A binder for this site has to pair with a surface where charged side chains and loop backbone lie among prolines and other small nonpolar patches. The target is a glyoxalase/fosfomycin resistance/dioxygenase domain-containing protein from Tulasnella calospora MUT 4182, and the binder is a nanobody. All structures and binding outcomes here are computed, and none has been measured.

Target sequence: MSSSSMVGLDHLGIEVPADSFDKVLKTYLTILGPLGVEERYRVANSDKRTVVGIGLATKPFLWLTESKADAVDPRPAHIAITADTRAQVDEFHKLAMEQGLKCNGTPGLREHYHPNYYGAFVIDQMGNNLEVVKHLPEEAA

Starting nanobody: DVQLQESGGGLVQAGGSLRLSCAASGSVSNFFTMGWWRQAPGKEREFVARIFSGGLTSLADSVKGRFTISIDSAENTLALQMNRLKPEDTAVYYCFAKGFNDYWGQGTQVTVSS

Computed backbone of the complex, before any changes:
Amino acid sequence: MSSSSMVGLDHLGIEVPADSFDKVLKTYLTILGPLGVEERYRVANSDKRTVVGIGLATKPFLWLTESKADAVDPRPAHIAITADTRAQVDEFHKLAMEQGLKCNGTPGLREHYHPNYYGAFVIDQMGNNLEVVKHLPEEAA
Amino acid sequence: DVQLQESGGGLVQAGGSLRLSCAASGSVSNFFTMGWWRQAPGKEREFVARIFSGGLTSLADSVKGRFTISIDSAENTLALQMNRLKPEDTAVYYCFAKGFNDYWGQGTQVTVSS
């Protein structure tokens, strides 16, 4: 067995207002569902705020933490998640539009990044720029 | 230099309604969030409601179901619709906007009498 590096982004956390937590969580699970993202972990932390980890079966890589309604608002983030197929990018955007989110970039090539960059962008309910992207060439059908 | 100006405060009987407005000198779309805070005499300023740039709204438990926050992009204003007002809603109401900097209005008085 060869050794491999364990260095990499392990997870990302975002805070969500308590009175909207279930709504935002449902939207995330819906629009990221085509990627196989599901709720994987749920816990109340030491101050009784709900924390939910979502992601793939092997790793919850995105964590939503309940925050107080009056908490200092986070500056919006840009969050990009890799897709396996261009169809997954398309379905992410389609489901986001059905959820009433604002389009920030329709599915398509962004060749100025690199020749096969195929991505879509939406603004979530809190203002974050959420992206799904396929970097490798689309596989032959 | 952003300036926020509240209007619509006044005296109202318990059970009545008021609508507050906040005019911004810059575009409301430039902020990460806008909202309303209030301060009663002898108390700390407290959160009332906010709206995120993505459209999500969040309200304090004490006003949930009675107050509604909205943005009118065409008029470039933030609004707070206050229904079923109670004497404990009496306070100075401040418009707040957060972008790279924080901005506060000067406040408008709301007084709810029995």

Nanobody numbering is sequential rather than by an antibody scheme, and all mutations are in the nanobody. Initially, its CDR2 lies across target P17, D19, S20, V24, Q125 and M126, while CDR1 and CDR3 meet the target loop around D73 and R75. Each trial is compared with the working design, which begins as the starting sequence and changes only when a variant improves on it.

The first trial, S58N with K98G, is predicted to bind much more weakly. In CDR2, S58 had hydrogen-bonded to target D19, and in CDR3, K98 had rested against target D73. The variant has no reliable docked structure, so neither change can be singled out.

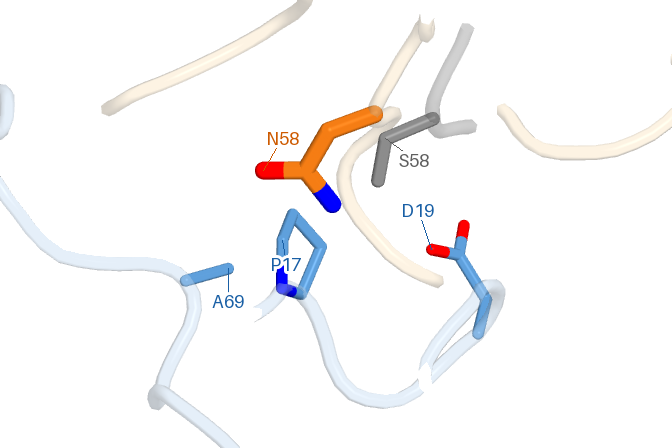
S58N near target P17, D19 and A69, with the old side chain gray, the new one orange and target residues blue. These views use one predicted model apiece and draw its polar contacts as dashes; only those that persist from model to model count as bonds in the text.

With F52W and T57S, the modelled interaction gets far weaker. F52 had covered target P17 and M126, and the T57 backbone had bonded to target S20. The variant cannot be placed with confidence. Serine retains the backbone groups, so crowding by the larger indole is a plausible, unproven cause.

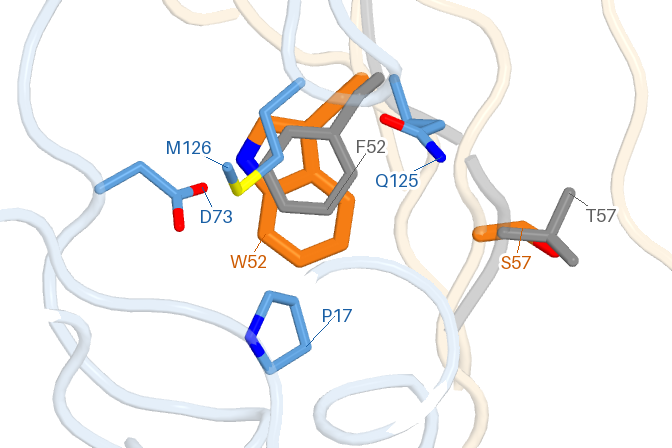
F52W and T57S with target P17, D73, Q125 and M126.

G55R plus L59Y is predicted to diminish binding. Position 55 still only grazes target Q125, and position 59 keeps its backbone hydrogen bond to target D19. The larger side chains gain nothing evident, and the contacts leave the loss unexplained.

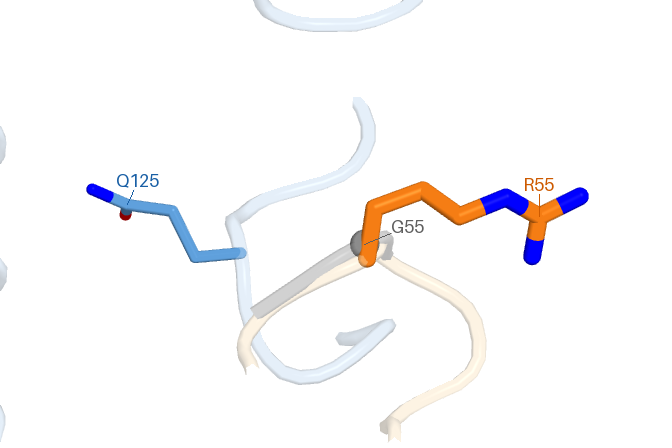
G55R beside target Q125.

Combining S53G and K98S gives a design predicted to bind far worse. Position 53 remains at the fringe of target M126 and G127, while the short serine at 98 touches target P74 instead of D73. Losing the lysine's reach or charge may matter, although the two mutations are not separated.

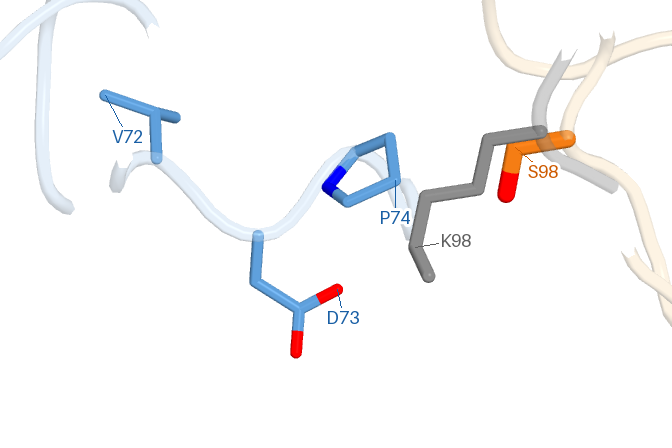
K98S with target V72, D73 and P74.

G54Q with L56F makes the modelled interaction much weaker. G54 had skirted target I123 through G127. L56 had nestled among target P17, S20, V24 and Q125, pairing backbones with Q125. No dependable pose remains, perhaps because this stretch of CDR2 has little room for extra bulk.

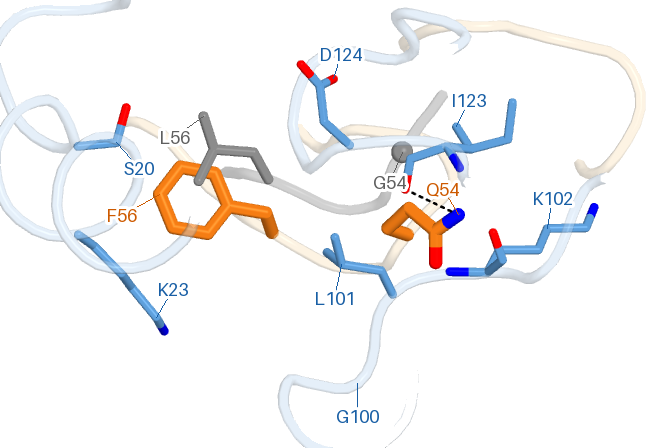
L56F and G54Q with target S20, K23, K102, I123 and D124.

The pair S58A and F100W is predicted to boost binding, and the variant becomes the working design. Position 58 trades its hydrogen bond to target D19 for packing against target P17 and A69, nonpolar neighbors that suit a methyl group. W100 only brushes target R75, where F100 had packed, and binder D61 comes near the like-charged target D19. Alanine's fit offers a possible explanation, but neither mutation is tested alone.

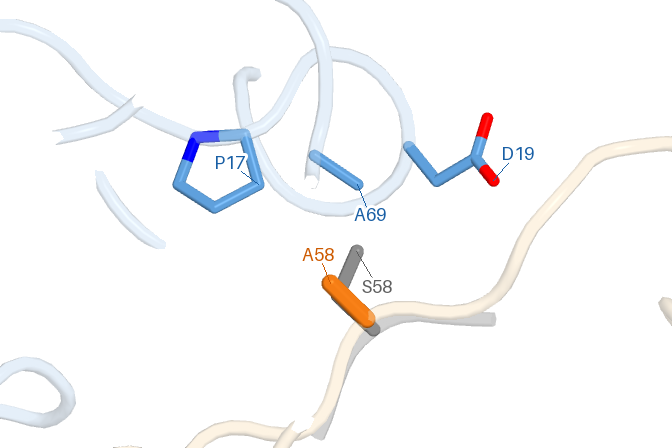
S58A with target P17, D19 and A69.

On this new background, K98G alone is predicted to bind far more weakly. K98, by now lying against target P74, loses its whole side chain, and no convincing complex forms in the model. The lysine therefore matters, possibly by supporting the shape of CDR3, which glycine would loosen.

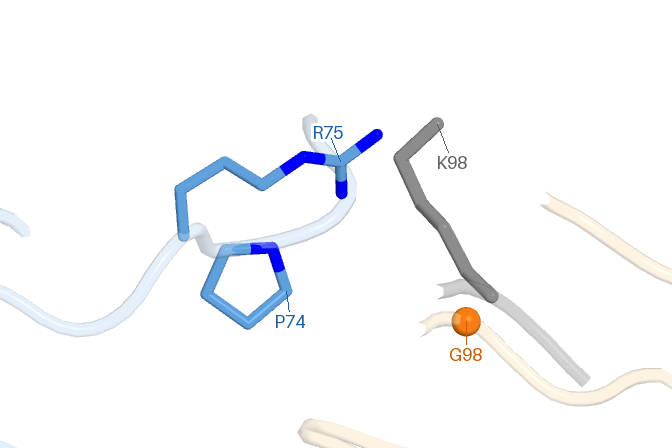
K98G near target P74 and R75.

R50Q together with L59I sharply diminishes predicted binding. R50 had hydrogen-bonded to the backbone of both target A69 and V72, whereas the shorter, neutral glutamine reaches only A69. Position 59 stays peripheral, and binder D61 moves away from target D19. The broken link to target V72 is the likeliest cost.

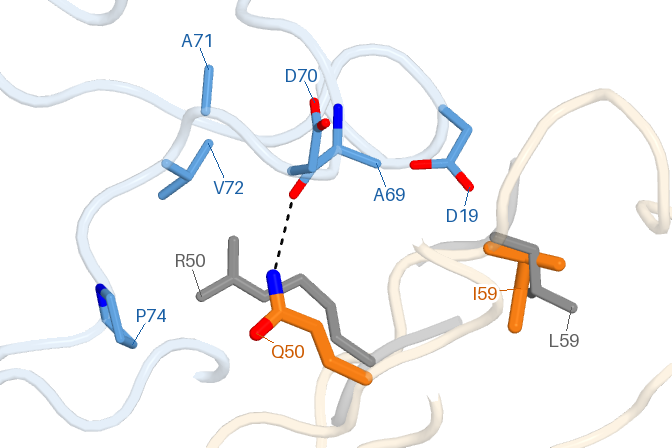
R50Q and L59I with target D19, A69, D70, V72 and P74.

When G55R is paired with G99T, the modelled interaction gets much weaker. In the working design, G55 shares a backbone hydrogen bond with target Q125, while G99 has no consistent target contact. The variant's placement is uncertain. Arginine has now featured in both losses involving position 55, suggesting that this turn prefers glycine's flexibility.

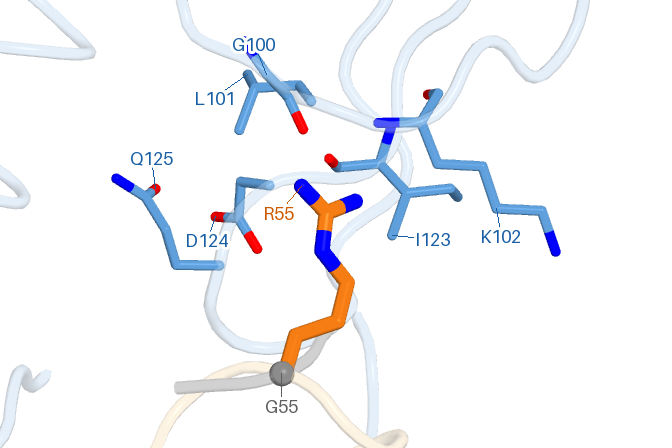
G55R overlaid on the earlier design's pose, with target K102, I123, D124 and Q125.

The next trial, F32W with L56Y, is predicted to bind worse. W32 in CDR1 keeps the phenylalanine's contacts with target P74, R75 and P76. Y56 retains the backbone pairing with target Q125 and hydrogen-bonds to target D19, but gives up packing on target V24 and Q125. The binder's S53 backbone gains a bond to target K102, yet F47 leaves target A69 and D70, and F52 leaves target P17. The new polar bonds apparently fail to repay the lost packing.

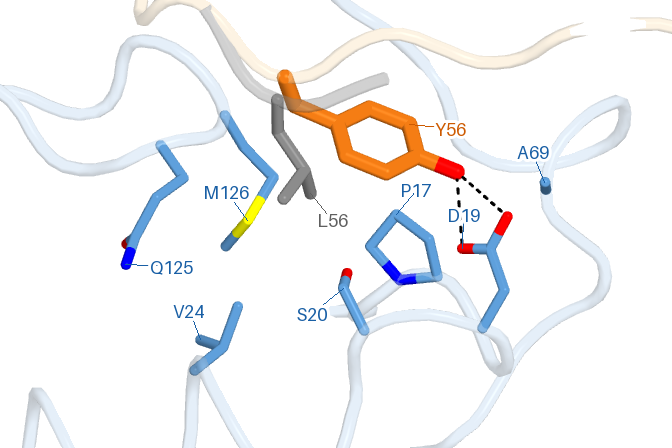
L56Y with target P17, D19, S20, V24, A69 and Q125.

S53G with G99E is predicted to bind better, and both mutations are carried forward. G53 makes only glancing contact with target K102, M126 and G127, E99 has no persistent partner, and binder F52 slips off target P74. These contacts do not account for the gain. The result does cast suspicion on K98S in the earlier pairing with S53G, though the backgrounds differ.

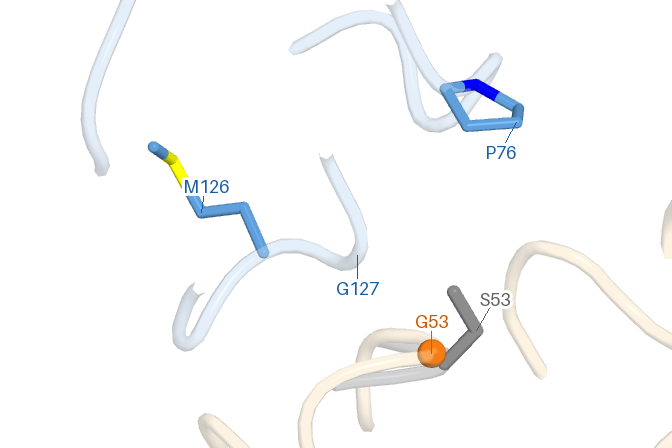
S53G near target P76, M126 and G127.

With F32W alone, the modelled interaction gets stronger, and the tryptophan joins the working design. It lies on the same target P74, R75 and P76, where a broader ring probably covers the prolines and arginine more fully. Binder F52 regains target P74 as K98 releases it, so the lysine's value may lie outside that contact. In hindsight, L56Y was the likelier liability when the two were combined.

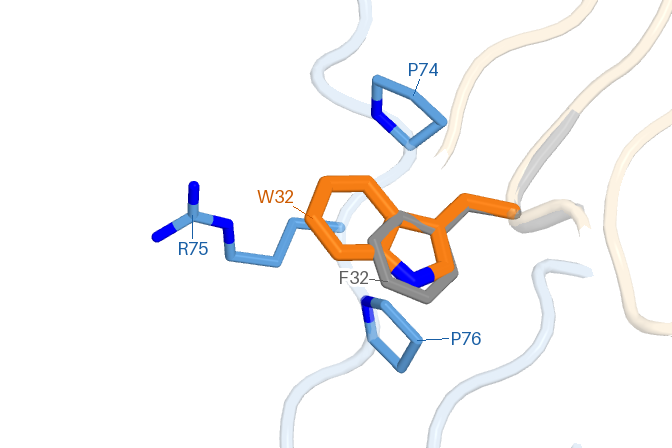
F32W with target P74, R75 and P76.

F52A plus G54S is predicted to bind much worse. F52 had bridged target P17, V72, P74 and M126, a nonpolar patch too wide for alanine, and G54 had formed a backbone hydrogen bond with target Q125. Either change could explain why the variant lacks a credible pose.

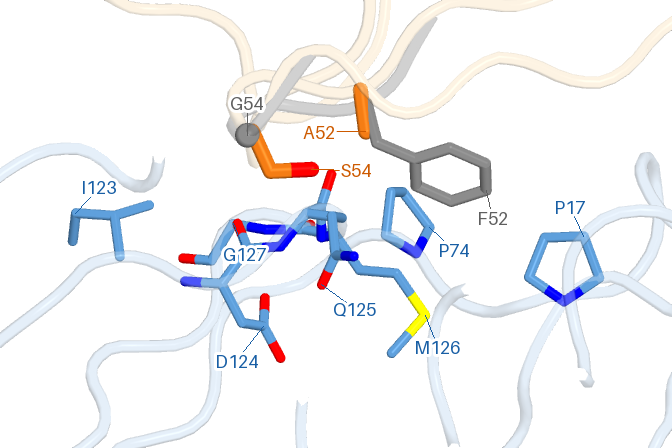
F52A and G54S overlaid on the earlier design's pose, with target P17, P74, Q125 and M126.

Introducing T33V and G54A is predicted to diminish binding greatly. T33 had sat against target P74, and G54 had paired with the target Q125 backbone. The complex is no longer confidently modelled. Valine keeps threonine's shape but loses its hydroxyl, while even a methyl at 54 might crowd or strain the turn.

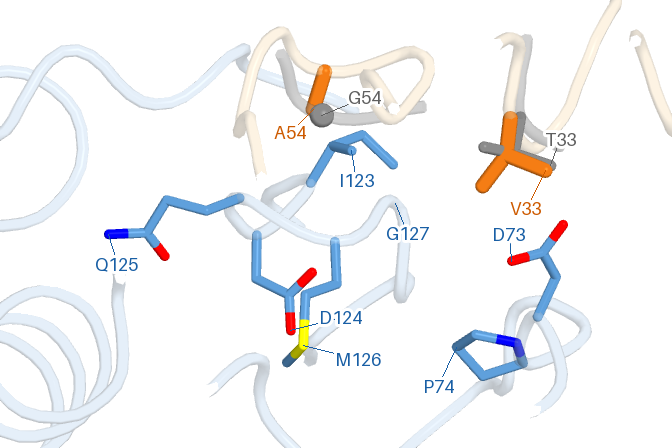
G54A and T33V with target D73, P74, D124, Q125 and M126.

For G54W with G55Q, predicted binding is far weaker. Both glycines had hydrogen-bonded to target Q125, backbone to backbone, and no trustworthy arrangement survives their replacement. Side chains here probably obstruct that close approach or disfavor the turn it requires.

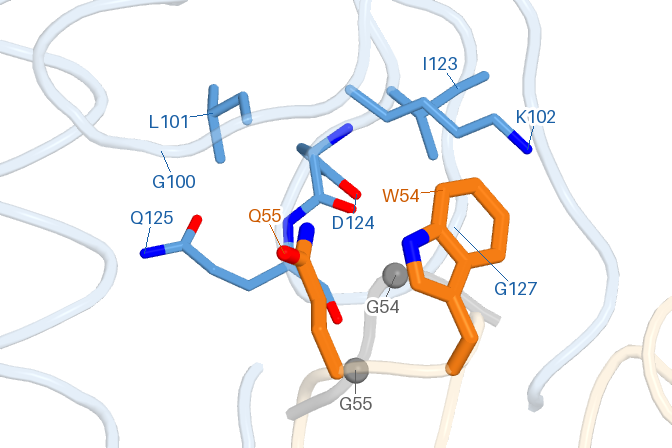
G54W and G55Q overlaid on the earlier design's pose, with target K102, I123, D124 and Q125.

The variant carrying R50A and G53M is predicted to bind much more weakly. Alanine cannot supply the arginine's hydrogen bonds to the target A69 and V72 backbone, and methionine adds bulk where G53 had just skimmed target M126 and G127. With no secure pose, their effects cannot be untangled.

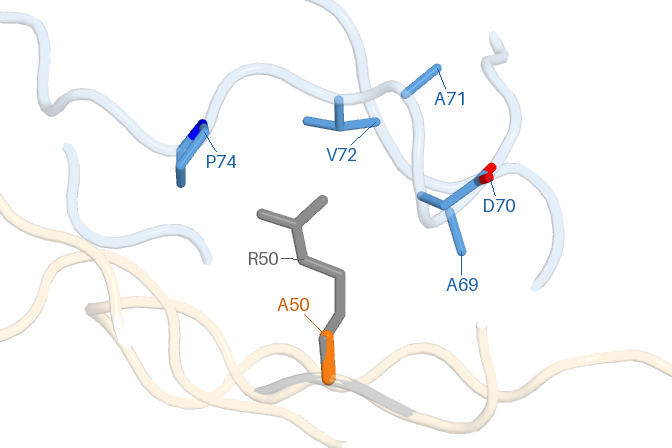
R50A overlaid on the earlier design's pose, with target A69, D70, A71, V72 and P74.

R50Y and G54Y together leave the modelled interaction far weaker. They replace the residues that had bonded to the target backbone at A69 and V72, and at Q125, respectively, and the docking becomes unreliable. A rigid phenol is probably a poor substitute for either arginine's several donors or glycine's compactness.

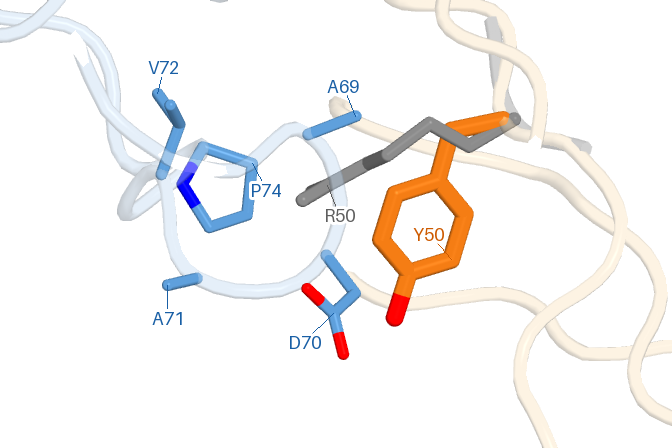
R50Y overlaid on the earlier design's pose, with target A69, D70, A71, V72 and P74.

A58N with the reversion W100F is predicted to bind far worse. N58 touches target P17 instead of A69, and F100 only grazes target R75, on which W100 had come to rest. Binder G54 and G55 also lose their backbone bonds to target Q125. Asparagine at 58 has accompanied a large loss both times, so it may displace CDR2, although removing the tryptophan could contribute.

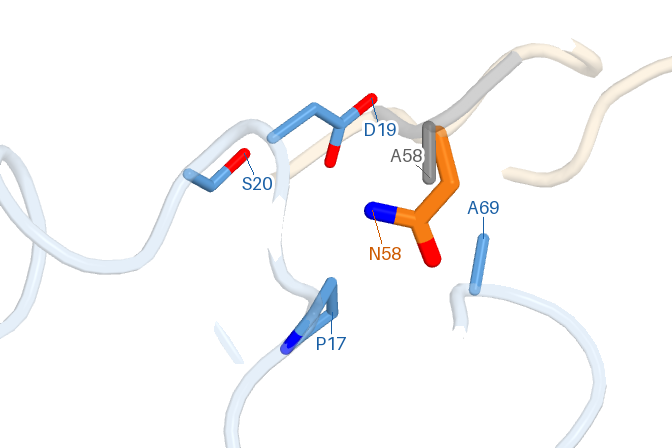
A58N with target P17, D19, S20 and A69.

The best design overall carries F32W, S53G, S58A, G99E and F100W. It is predicted to bind far more tightly than the starting nanobody, and its interface is modelled with confidence.

Final nanobody: DVQLQESGGGLVQAGGSLRLSCAASGSVSNFWTMGWWRQAPGKEREFVARIFGGGLTALADSVKGRFTISIDSAENTLALQMNRLKPEDTAVYYCFAKEWNDYWGQGTQVTVSS

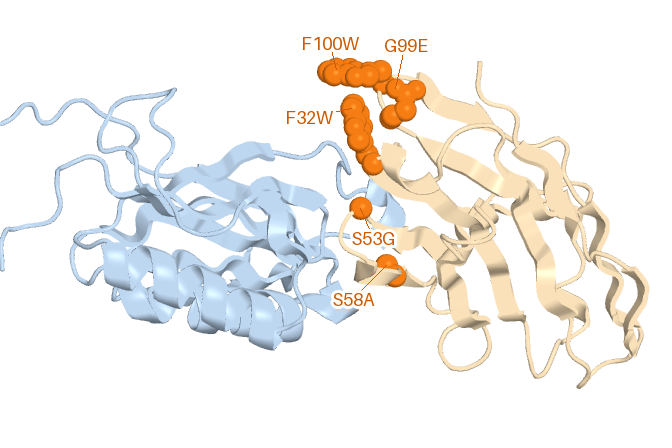
The whole final complex, with the target pale blue, the binder pale orange and side chains that differ from the start shown as orange spheres.

For this target, the predictions favor close backbone pairing flanked by well-fitted nonpolar side chains. Binder G54, G55 and L56 bond to the target Q125 backbone, with the leucine also packing against target P17, S20 and V24. Phenylalanine at 52 spans target P17, V72, P74 and M126, and arginine at 50 supplies donors to the target A69 and V72 backbone. Target P74 through P76 favors a broad aromatic at 32, where tryptophan is the only gain traced to a single mutation. Around this core, small A58 and aromatic F47 meet target A69, T33 meets target P74, W100 rests on target R75, and K64 forms a salt bridge with target D19.

The predictions also favor keeping K98, despite its lack of a lasting target contact. They argue against side chains at 54 or 55, aromatics at 56, asparagine at 58, and replacing R50 or F52, although each of those cautions rests on paired mutations.